The target is LYR motif-containing protein 2 from Pezizomycotina.

Target sequence: MAFKHFLQRSRVISLYREIIRGTRRIADPNTRAESRRYARDEFERHRDVTDLGHIRYLISTGKTEWQGMERYVDGM

Starting nanobody, numbered sequentially along the chain: QVQLQESGGGLVQAGGSLRLSCAASGTISSFKQLGWYRQAPGKEREFVATILGRFLTKYADSVKGRFTISRDNAKNTVYLQMNSLKPEDTAVYYCAVGRRYGGGSPDSYDYWGQGTQVTVSS

Folding the sequences together gives this model.
């Protein structure tokens, strides 16, 4: 019953960790801490979503969005 | 066809706090960047803070540690929490939104608000 949810949850955790790891490149400690808090809040806001289609959409769009913004991290 | 309206400005003593709100109107599915800028008399409009997508925030050096940008997507509203205010923070504050990512340039934003006055007395 939960196998598909387990797979999506591991993808969510993997995306979260990728983003948090990327924030290590932010030199300013205040900006780094605020970005980490901001990212964590976004994931927490969706923590109770159970619809598999919605979860898949959130992961896919989140990954694409991170890939598009990652280059701006070095200028932060 | 997006309209932005700032509120929450006013007169505050140095050391005080204000929270600015920026309510967006119109039919908008998503924004890639949301920001706050300010302009003091006789000076150029300057960057204050931005949200880049869902995961990153950036602040001007002059406000780091004192100001916090946030948003509430359900209310279609952007906020700026301003703590430890200084007379140098006196300005008209503008919110702006853009449909594409940018490096904090004003030209990368598509829609601007009318502004709200913040005055910090010593």
């Amino acid at each position: 019953m939960a196998f598909k949810h387990f797979l999506q949850r591991s993808r969510v955790i993997s995306l979260y960790r990728e983003i948090i790891r990327g924030t290590r490149r932010i030199a300013d400690p205040n900006t780094r801490a605020e970005s980490r808090r901001y990212a964590r809040d976004e994931f927490e806001r969706h923590r109770d979503v159970t619809d598999l289609g919605h979860i898949r959409y959130l992961i896919s769009t989140g990954k694409t969005e991170w890939q598009g913004m990652e280059r701006y991290v070095d200028g932060m | 066809q997006v309209q932005l309206q700032e509120s929450g400005g006013g007169l505050v003593q140095a050391g005080g706090s204000l929270r600015l709100s920026c309510a967006a109107s119109g039919t908008i599915s998503s924004f890639k960047q949301l920001g706050w800028y300010r302009q003091a008399p006789g000076k150029e409009r300057e960057f204050v803070a931005t949200i880049l997508g869902r995961f990153l925030t950036k602040y001007a050096d002059s406000v780091k540690g004192r100001f916090t940008i946030s948003r509430d997507n359900a209310k279609n509203t952007v906020y700026l929490q301003m703590n430890s205010l200084k007379p140098e923070d006196t300005a008209v504050y503008y919110c702006a939104v853009g449909r594409r990512y940018g490096g904090g340039s004003p030209d990368s934003y598509d829609y601007w608000g009318q502004g709200t006055q913040v005055t910090v007395s010593s």

All structures and outcomes here come from computer predictions, not from measurements.

The first round made the substitution Thr57→Trp in the binder's CDR2 loop. The threonine lay against target Tyr38, and its backbone hydrogen-bonded to target Ser35. Predicted affinity fell sharply. The variant had no reliable pose, perhaps because a bulky indole cannot fit where the binder's backbone runs so close to the target helix.

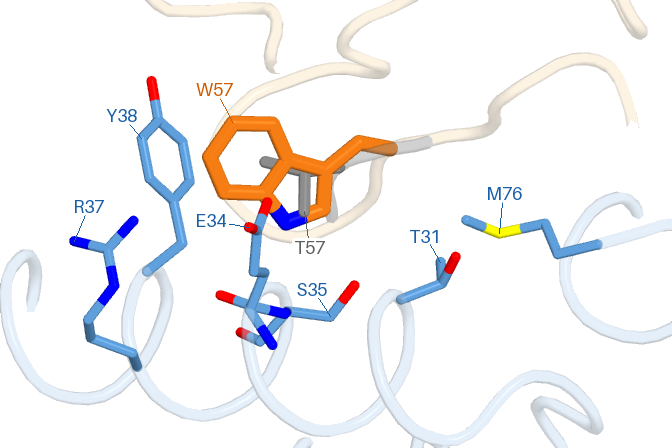
Thr57→Trp near target Ser35 and Tyr38, with the old side chain gray, the new one orange and the target's residues blue. Throughout, dashed lines are the polar contacts of just the one model drawn; the text follows the consensus of the predictions, so the two can differ.

Round two changed the same binder residue, Thr57→Pro. This was predicted to be severely damaging, and again no dependable complex emerged. Proline lacks an amide hydrogen and restricts the backbone, so it may have disrupted the bond to target Ser35.

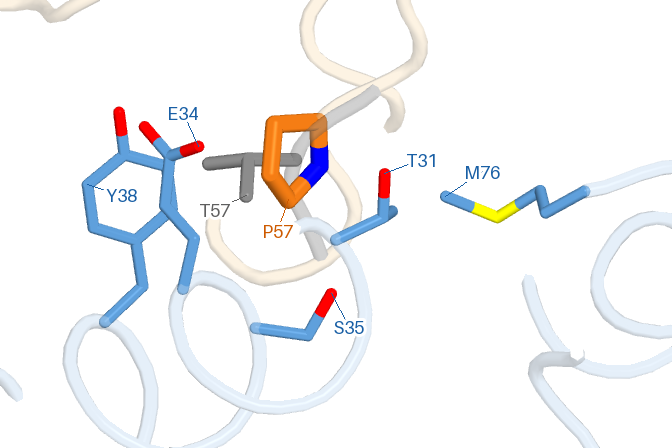
Thr57→Pro beside target Glu34, Ser35 and Tyr38.

Round three paired Arg54→Ile with Leu56→Ile in CDR2. The arginine touched target Glu42, hydrogen-bonded to Thr61 and formed a salt bridge with Glu65, while the leucine met target Trp66, Met69 and Met76. The pair was expected to be a much weaker binder and had no convincing pose. Isoleucine cannot supply arginine's polar bonds, and it branches closer to the backbone than leucine, so either change could have been responsible.

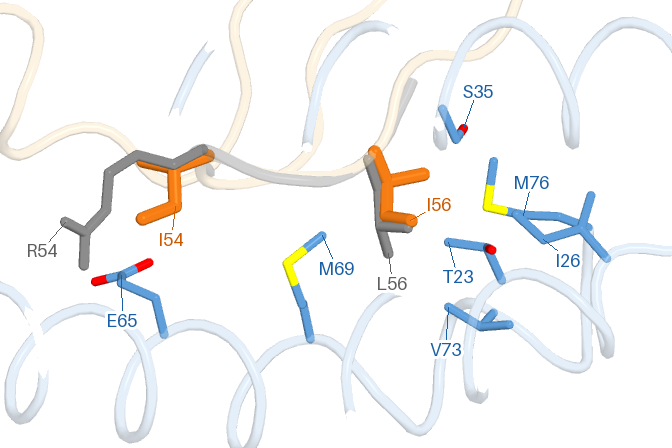
Arg54→Ile and Leu56→Ile, with target Glu65, Met69 and Met76.

In round four came Tyr59→Ile, at a CDR2 residue resting on target Glu34. Predicted affinity rose, and this design became the baseline. Isoleucine still touched Glu34. Binder Arg54 gained packing against target Thr61, and binder Thr57 against target Glu34, while framework Lys64 lost its packing with target Asp28. The smaller side chain may have let the loop settle differently.

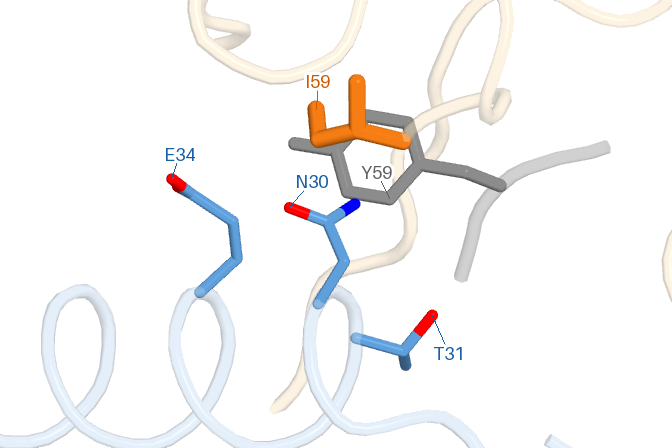
Tyr59→Ile near target Asn30, Thr31 and Glu34.

Round five combined Arg54→Phe with Tyr101→Asp in CDR3. The arginine held its polar bonds to target Thr61 and Glu65. The tyrosine lay across target Gly68, Met69 and Tyr72, with a backbone hydrogen bond to the last. Computed binding went down steeply, leaving no trustworthy pose. Losing either the arginine's bonds or the tyrosine's broad surface might have explained it.

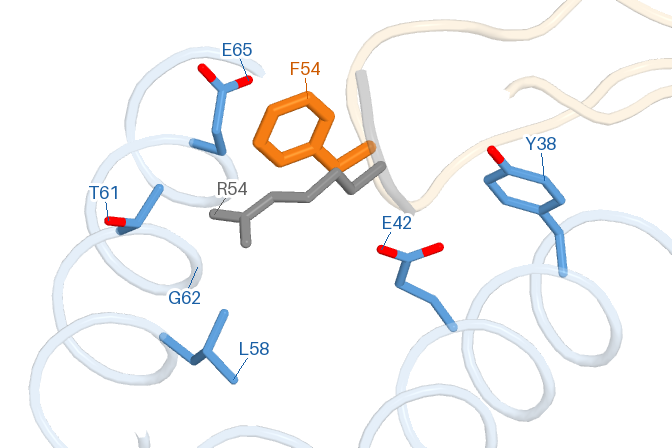
Arg54→Phe among target Glu42, Thr61 and Glu65.

Round six tested Ser105→Arg, at a CDR3 position with no lasting target contact. The substitution was predicted to be tolerated, with essentially no change, and the baseline stayed. Arginine found no steady partner either, so its charge probably had little to act on.

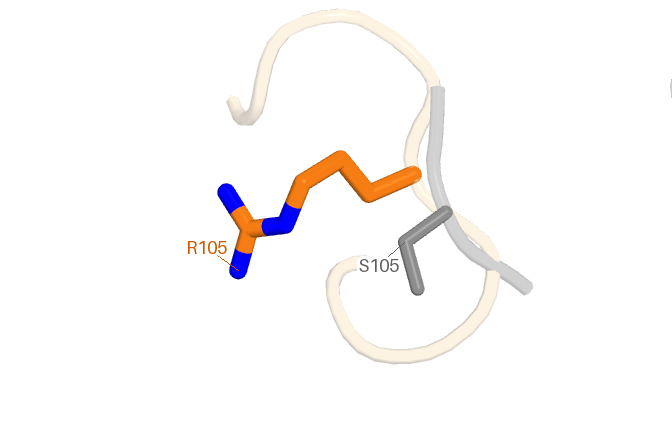
Ser105→Arg, with no target residue near enough to draw.

For round seven, Arg54→Phe was joined by Gly103→Pro. The arginine was bonded to target Thr61 and Glu65, whereas the CDR3 glycine had no stable contact. The variant underperformed badly in silico and could not be placed with confidence. Suspicion fell on Phe54, shared with round five, although it was never tested alone.

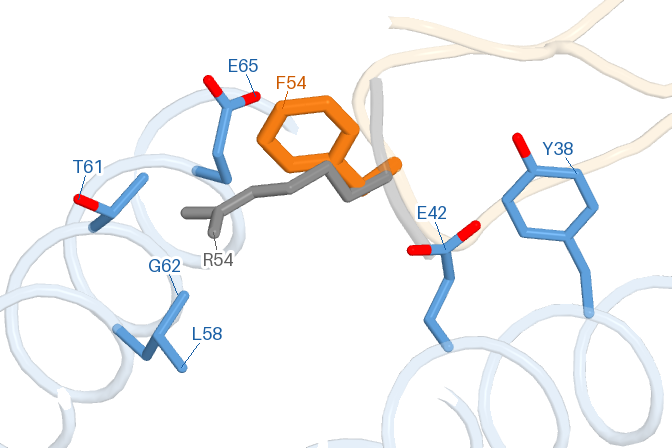
Arg54→Phe facing target Tyr38, Glu42 and Glu65.

Round eight put Tyr101→Asp and Gly103→Pro together, replacing the tyrosine on target Gly68, Met69 and Tyr72 and the glycine that lacked a partner. The pair outperformed the baseline in silico and replaced it. Asp101 touched the same target residues, and Pro103 reached target Tyr72 and Gly75. Binder Leu52 picked up target Met69, while binder Phe55 lost target Ala39 and Met69. Proline may have stiffened CDR3 while adding a nonpolar surface, but the credit could not be divided. The result also strengthened the case against Phe54 in the earlier pairs.

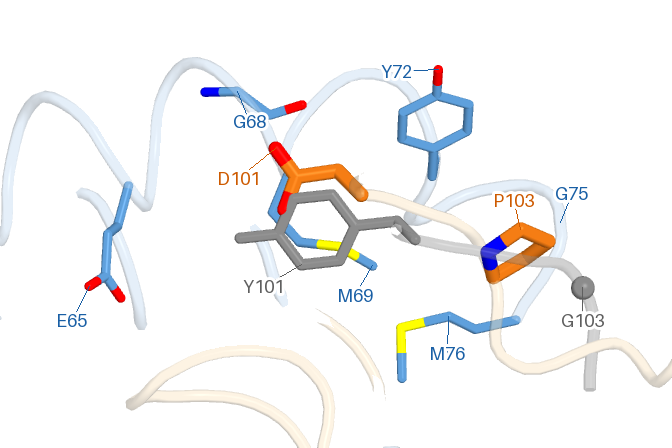
Tyr101→Asp and Gly103→Pro along target Gly68, Met69, Tyr72 and Gly75.

Round nine introduced Arg54→Tyr and the reversion Ile59→Tyr. The arginine still engaged target Glu42, Thr61 and Glu65, and the isoleucine touched target Glu34 and made a backbone hydrogen bond to Asn30. The combination was predicted to be advantageous and was carried forward as the baseline. Tyr54 lay against target Gly62 and Glu65, keeping a backbone hydrogen bond to the latter, and Tyr59 rested on Glu34. Binder Phe55 regained target Ala39, though binder Asp101 now sat near the like charge of target Glu65.

The salt bridge at binder position 54 was thus dispensable. Glycine leaves room on a helix for a flat ring, and tyrosine's hydroxyl may suit the polar surroundings better than bare phenylalanine, but the contacts did not explain that difference. Neither substitution was isolated.

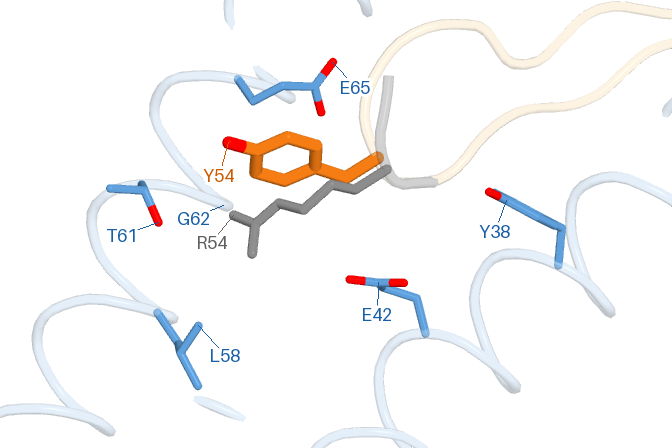
Arg54→Tyr beside target Thr61, Gly62 and Glu65.

Round ten made Phe55→Asn in CDR2, where the ring nestled among target Ile19, Ala39, Glu42, Phe43, Gly62 and Trp66. Predicted affinity plunged, and no credible pose remained. A small polar amide would probably leave this largely hydrophobic pocket underfilled and find few hydrogen-bond partners there.

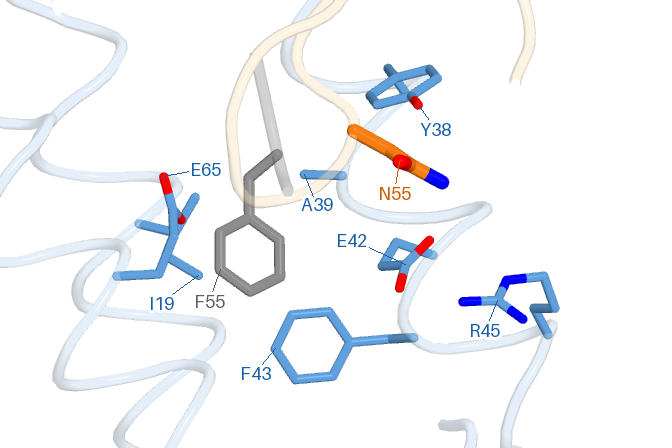
Phe55→Asn, overlaid on the baseline pose, with target Ile19, Ala39 and Phe43.

Round eleven tried Gly102→Thr, at a CDR3 residue that only grazed target Met69 and Tyr72. A far weaker binder was expected. Threonine just brushed Tyr72, while binder Tyr54 lost target Gly62 and binder Lys58 lost target Thr31 and Met76. These distant losses suggested that the loop needed glycine's flexibility or small size for the binder to seat properly.

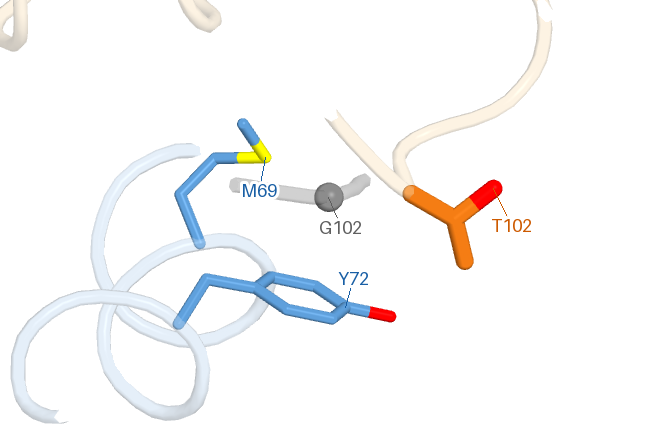
Gly102→Thr next to target Met69 and Tyr72.

Round twelve coupled Tyr54→Asp with Asp101→Tyr. The tyrosine had covered target Gly62 and Glu65, and the aspartate target Gly68, Met69 and Tyr72. Computed binding dropped heavily, with no settled pose. Since earlier baselines had accommodated Tyr101, the likelier cause was Asp54, which removed a ring and brought negative charge toward target Glu42 and Glu65.

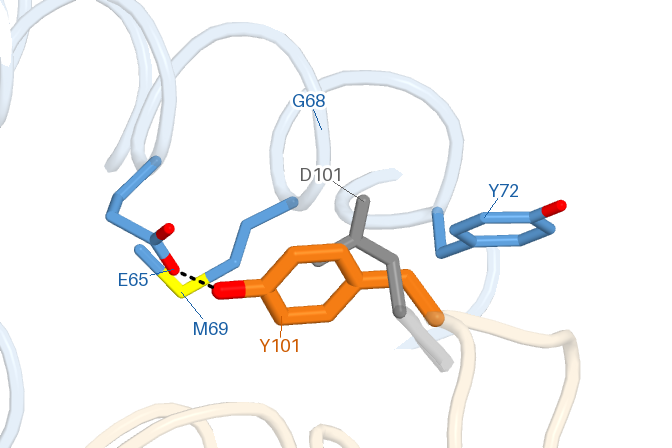
Asp101→Tyr near target Glu65, Gly68, Met69 and Tyr72.

In round thirteen, Leu56→Val shortened the CDR2 side chain touching target Trp66 and Met76. The prediction was that this would be highly damaging. Valine kept Met76 but no longer reached Trp66. Binder Tyr54 lost target Gly62 and its bond to Glu65, and binder Asp101 lost target Met69. A new salt bridge from binder Lys32 to target Glu65 did not compensate. Leucine's reach and shape seemed to matter, consistent with the Ile56 pair in round three.

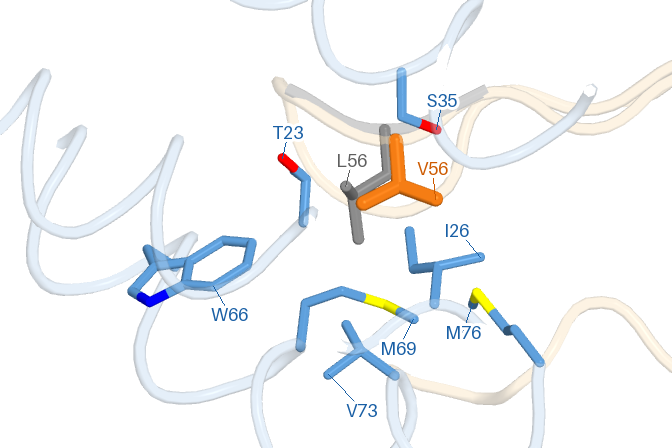
Leu56→Val with target Trp66, Met69 and Met76.

Round fourteen made Ile51→Met and Tyr59→Asn, at CDR2 residues leaning on target Tyr38 and Glu34 respectively. Predicted affinity fell a long way, and the pose became uncertain. Flexible methionine may have supported the loop poorly, or asparagine may have offered too little nonpolar surface.

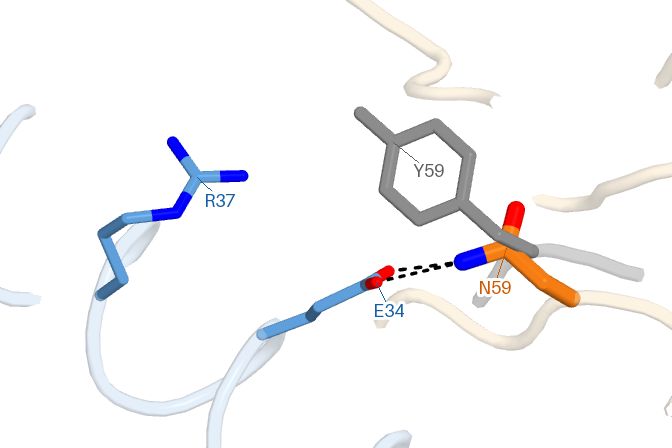
Tyr59→Asn near target Glu34 and Arg37.

Round fifteen brought together Gly53→Pro and Tyr59→Phe in CDR2. The glycine skimmed target Glu65 and Met69, and the tyrosine met target Glu34. In silico the design underperformed by a wide margin, yielding no reliable complex. Position 59 had already managed without a hydroxyl as isoleucine, so distortion of the loop by proline was the more plausible cause.

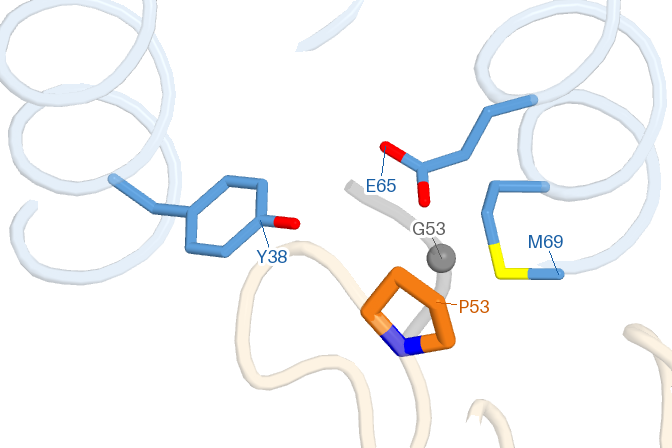
Gly53→Pro near target Tyr38, Glu65 and Met69.

Round sixteen combined Leu56→Asp with Pro103→Gly. The leucine contacted target Trp66 and Met76, and the proline target Tyr72 and Gly75. Computed binding went down greatly, and no pose was convincing. Burying a carboxylate among nonpolar side chains was probably costly, and removing the proline may have added to the loss.

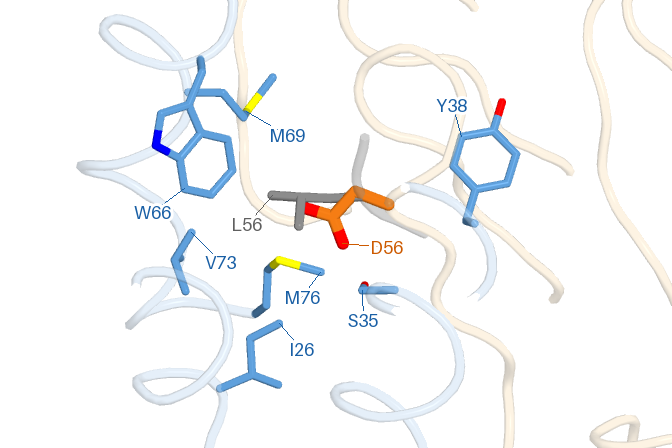
Leu56→Asp, overlaid on the baseline pose, with target Trp66, Met69 and Met76.

Round seventeen paired Thr57→Pro with Asp101→Phe. The threonine touched target Glu34 and Tyr38 and bonded through its backbone to Ser35, while the aspartate lay on target Gly68, Met69 and Tyr72, close to Glu65. The variant was expected to bind much more weakly and lacked a dependable pose. Pro57 alone had done the same in round two, so little could be learned about Phe101.

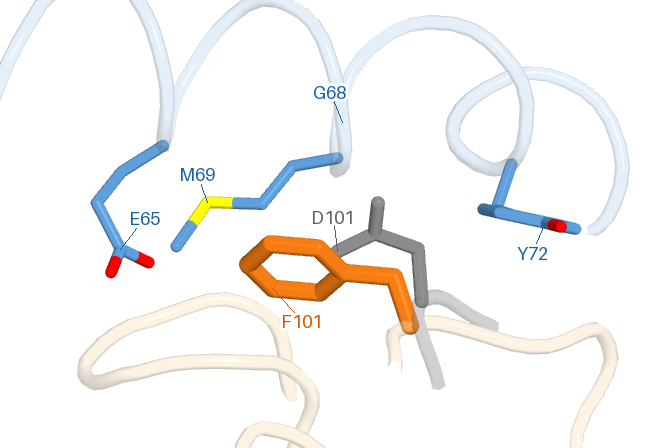
Asp101→Phe beside target Glu65, Gly68, Met69 and Tyr72.

The best design overall was the one from round nine, which differed from the start by Arg54→Tyr, Tyr101→Asp and Gly103→Pro. Its predicted binding was far stronger than the starting nanobody's, and its interface was modelled with confidence.

Final sequence: QVQLQESGGGLVQAGGSLRLSCAASGTISSFKQLGWYRQAPGKEREFVATILGYFLTKYADSVKGRFTISRDNAKNTVYLQMNSLKPEDTAVYYCAVGRRDGPGSPDSYDYWGQGTQVTVSS

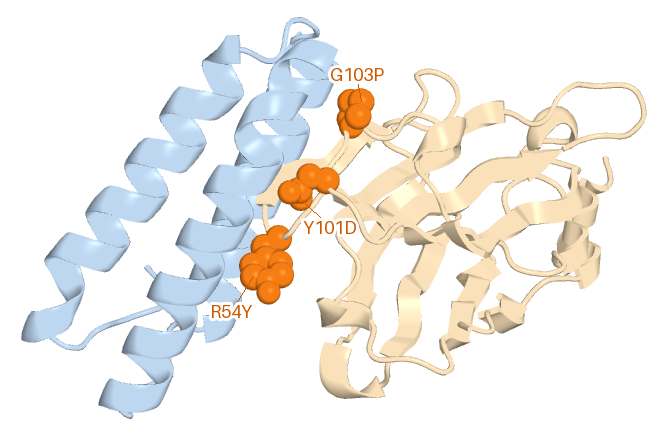
The whole final complex, with the target pale blue, the binder pale orange and side chains that differ from the start as orange spheres.

For this target, the predictions favored an interface carried by CDR2. They called for a large hydrophobic ring at binder position 55, in the pocket of target Ile19, Phe43 and Trp66, and leucine at 56 to reach target Trp66 and Met76. Position 57 did best as threonine, close to target Tyr38 with its backbone bonded to Ser35. Position 54 suited a large side chain with a polar end, tyrosine or arginine, near target Glu65, and position 59 accepted tyrosine or isoleucine against target Glu34. In CDR3, Asp101 and Pro103 were favored together along the target helix bearing Tyr72, with glycine kept between them.

The substitutions to avoid, by these predictions, were a small polar residue at binder position 55, a shorter one at 56, tryptophan or proline at 57, and threonine at 102. On the less certain evidence of paired changes, the predictions also disfavored proline at 53, aspartate or a purely nonpolar side chain at 54, and negative charge at 56.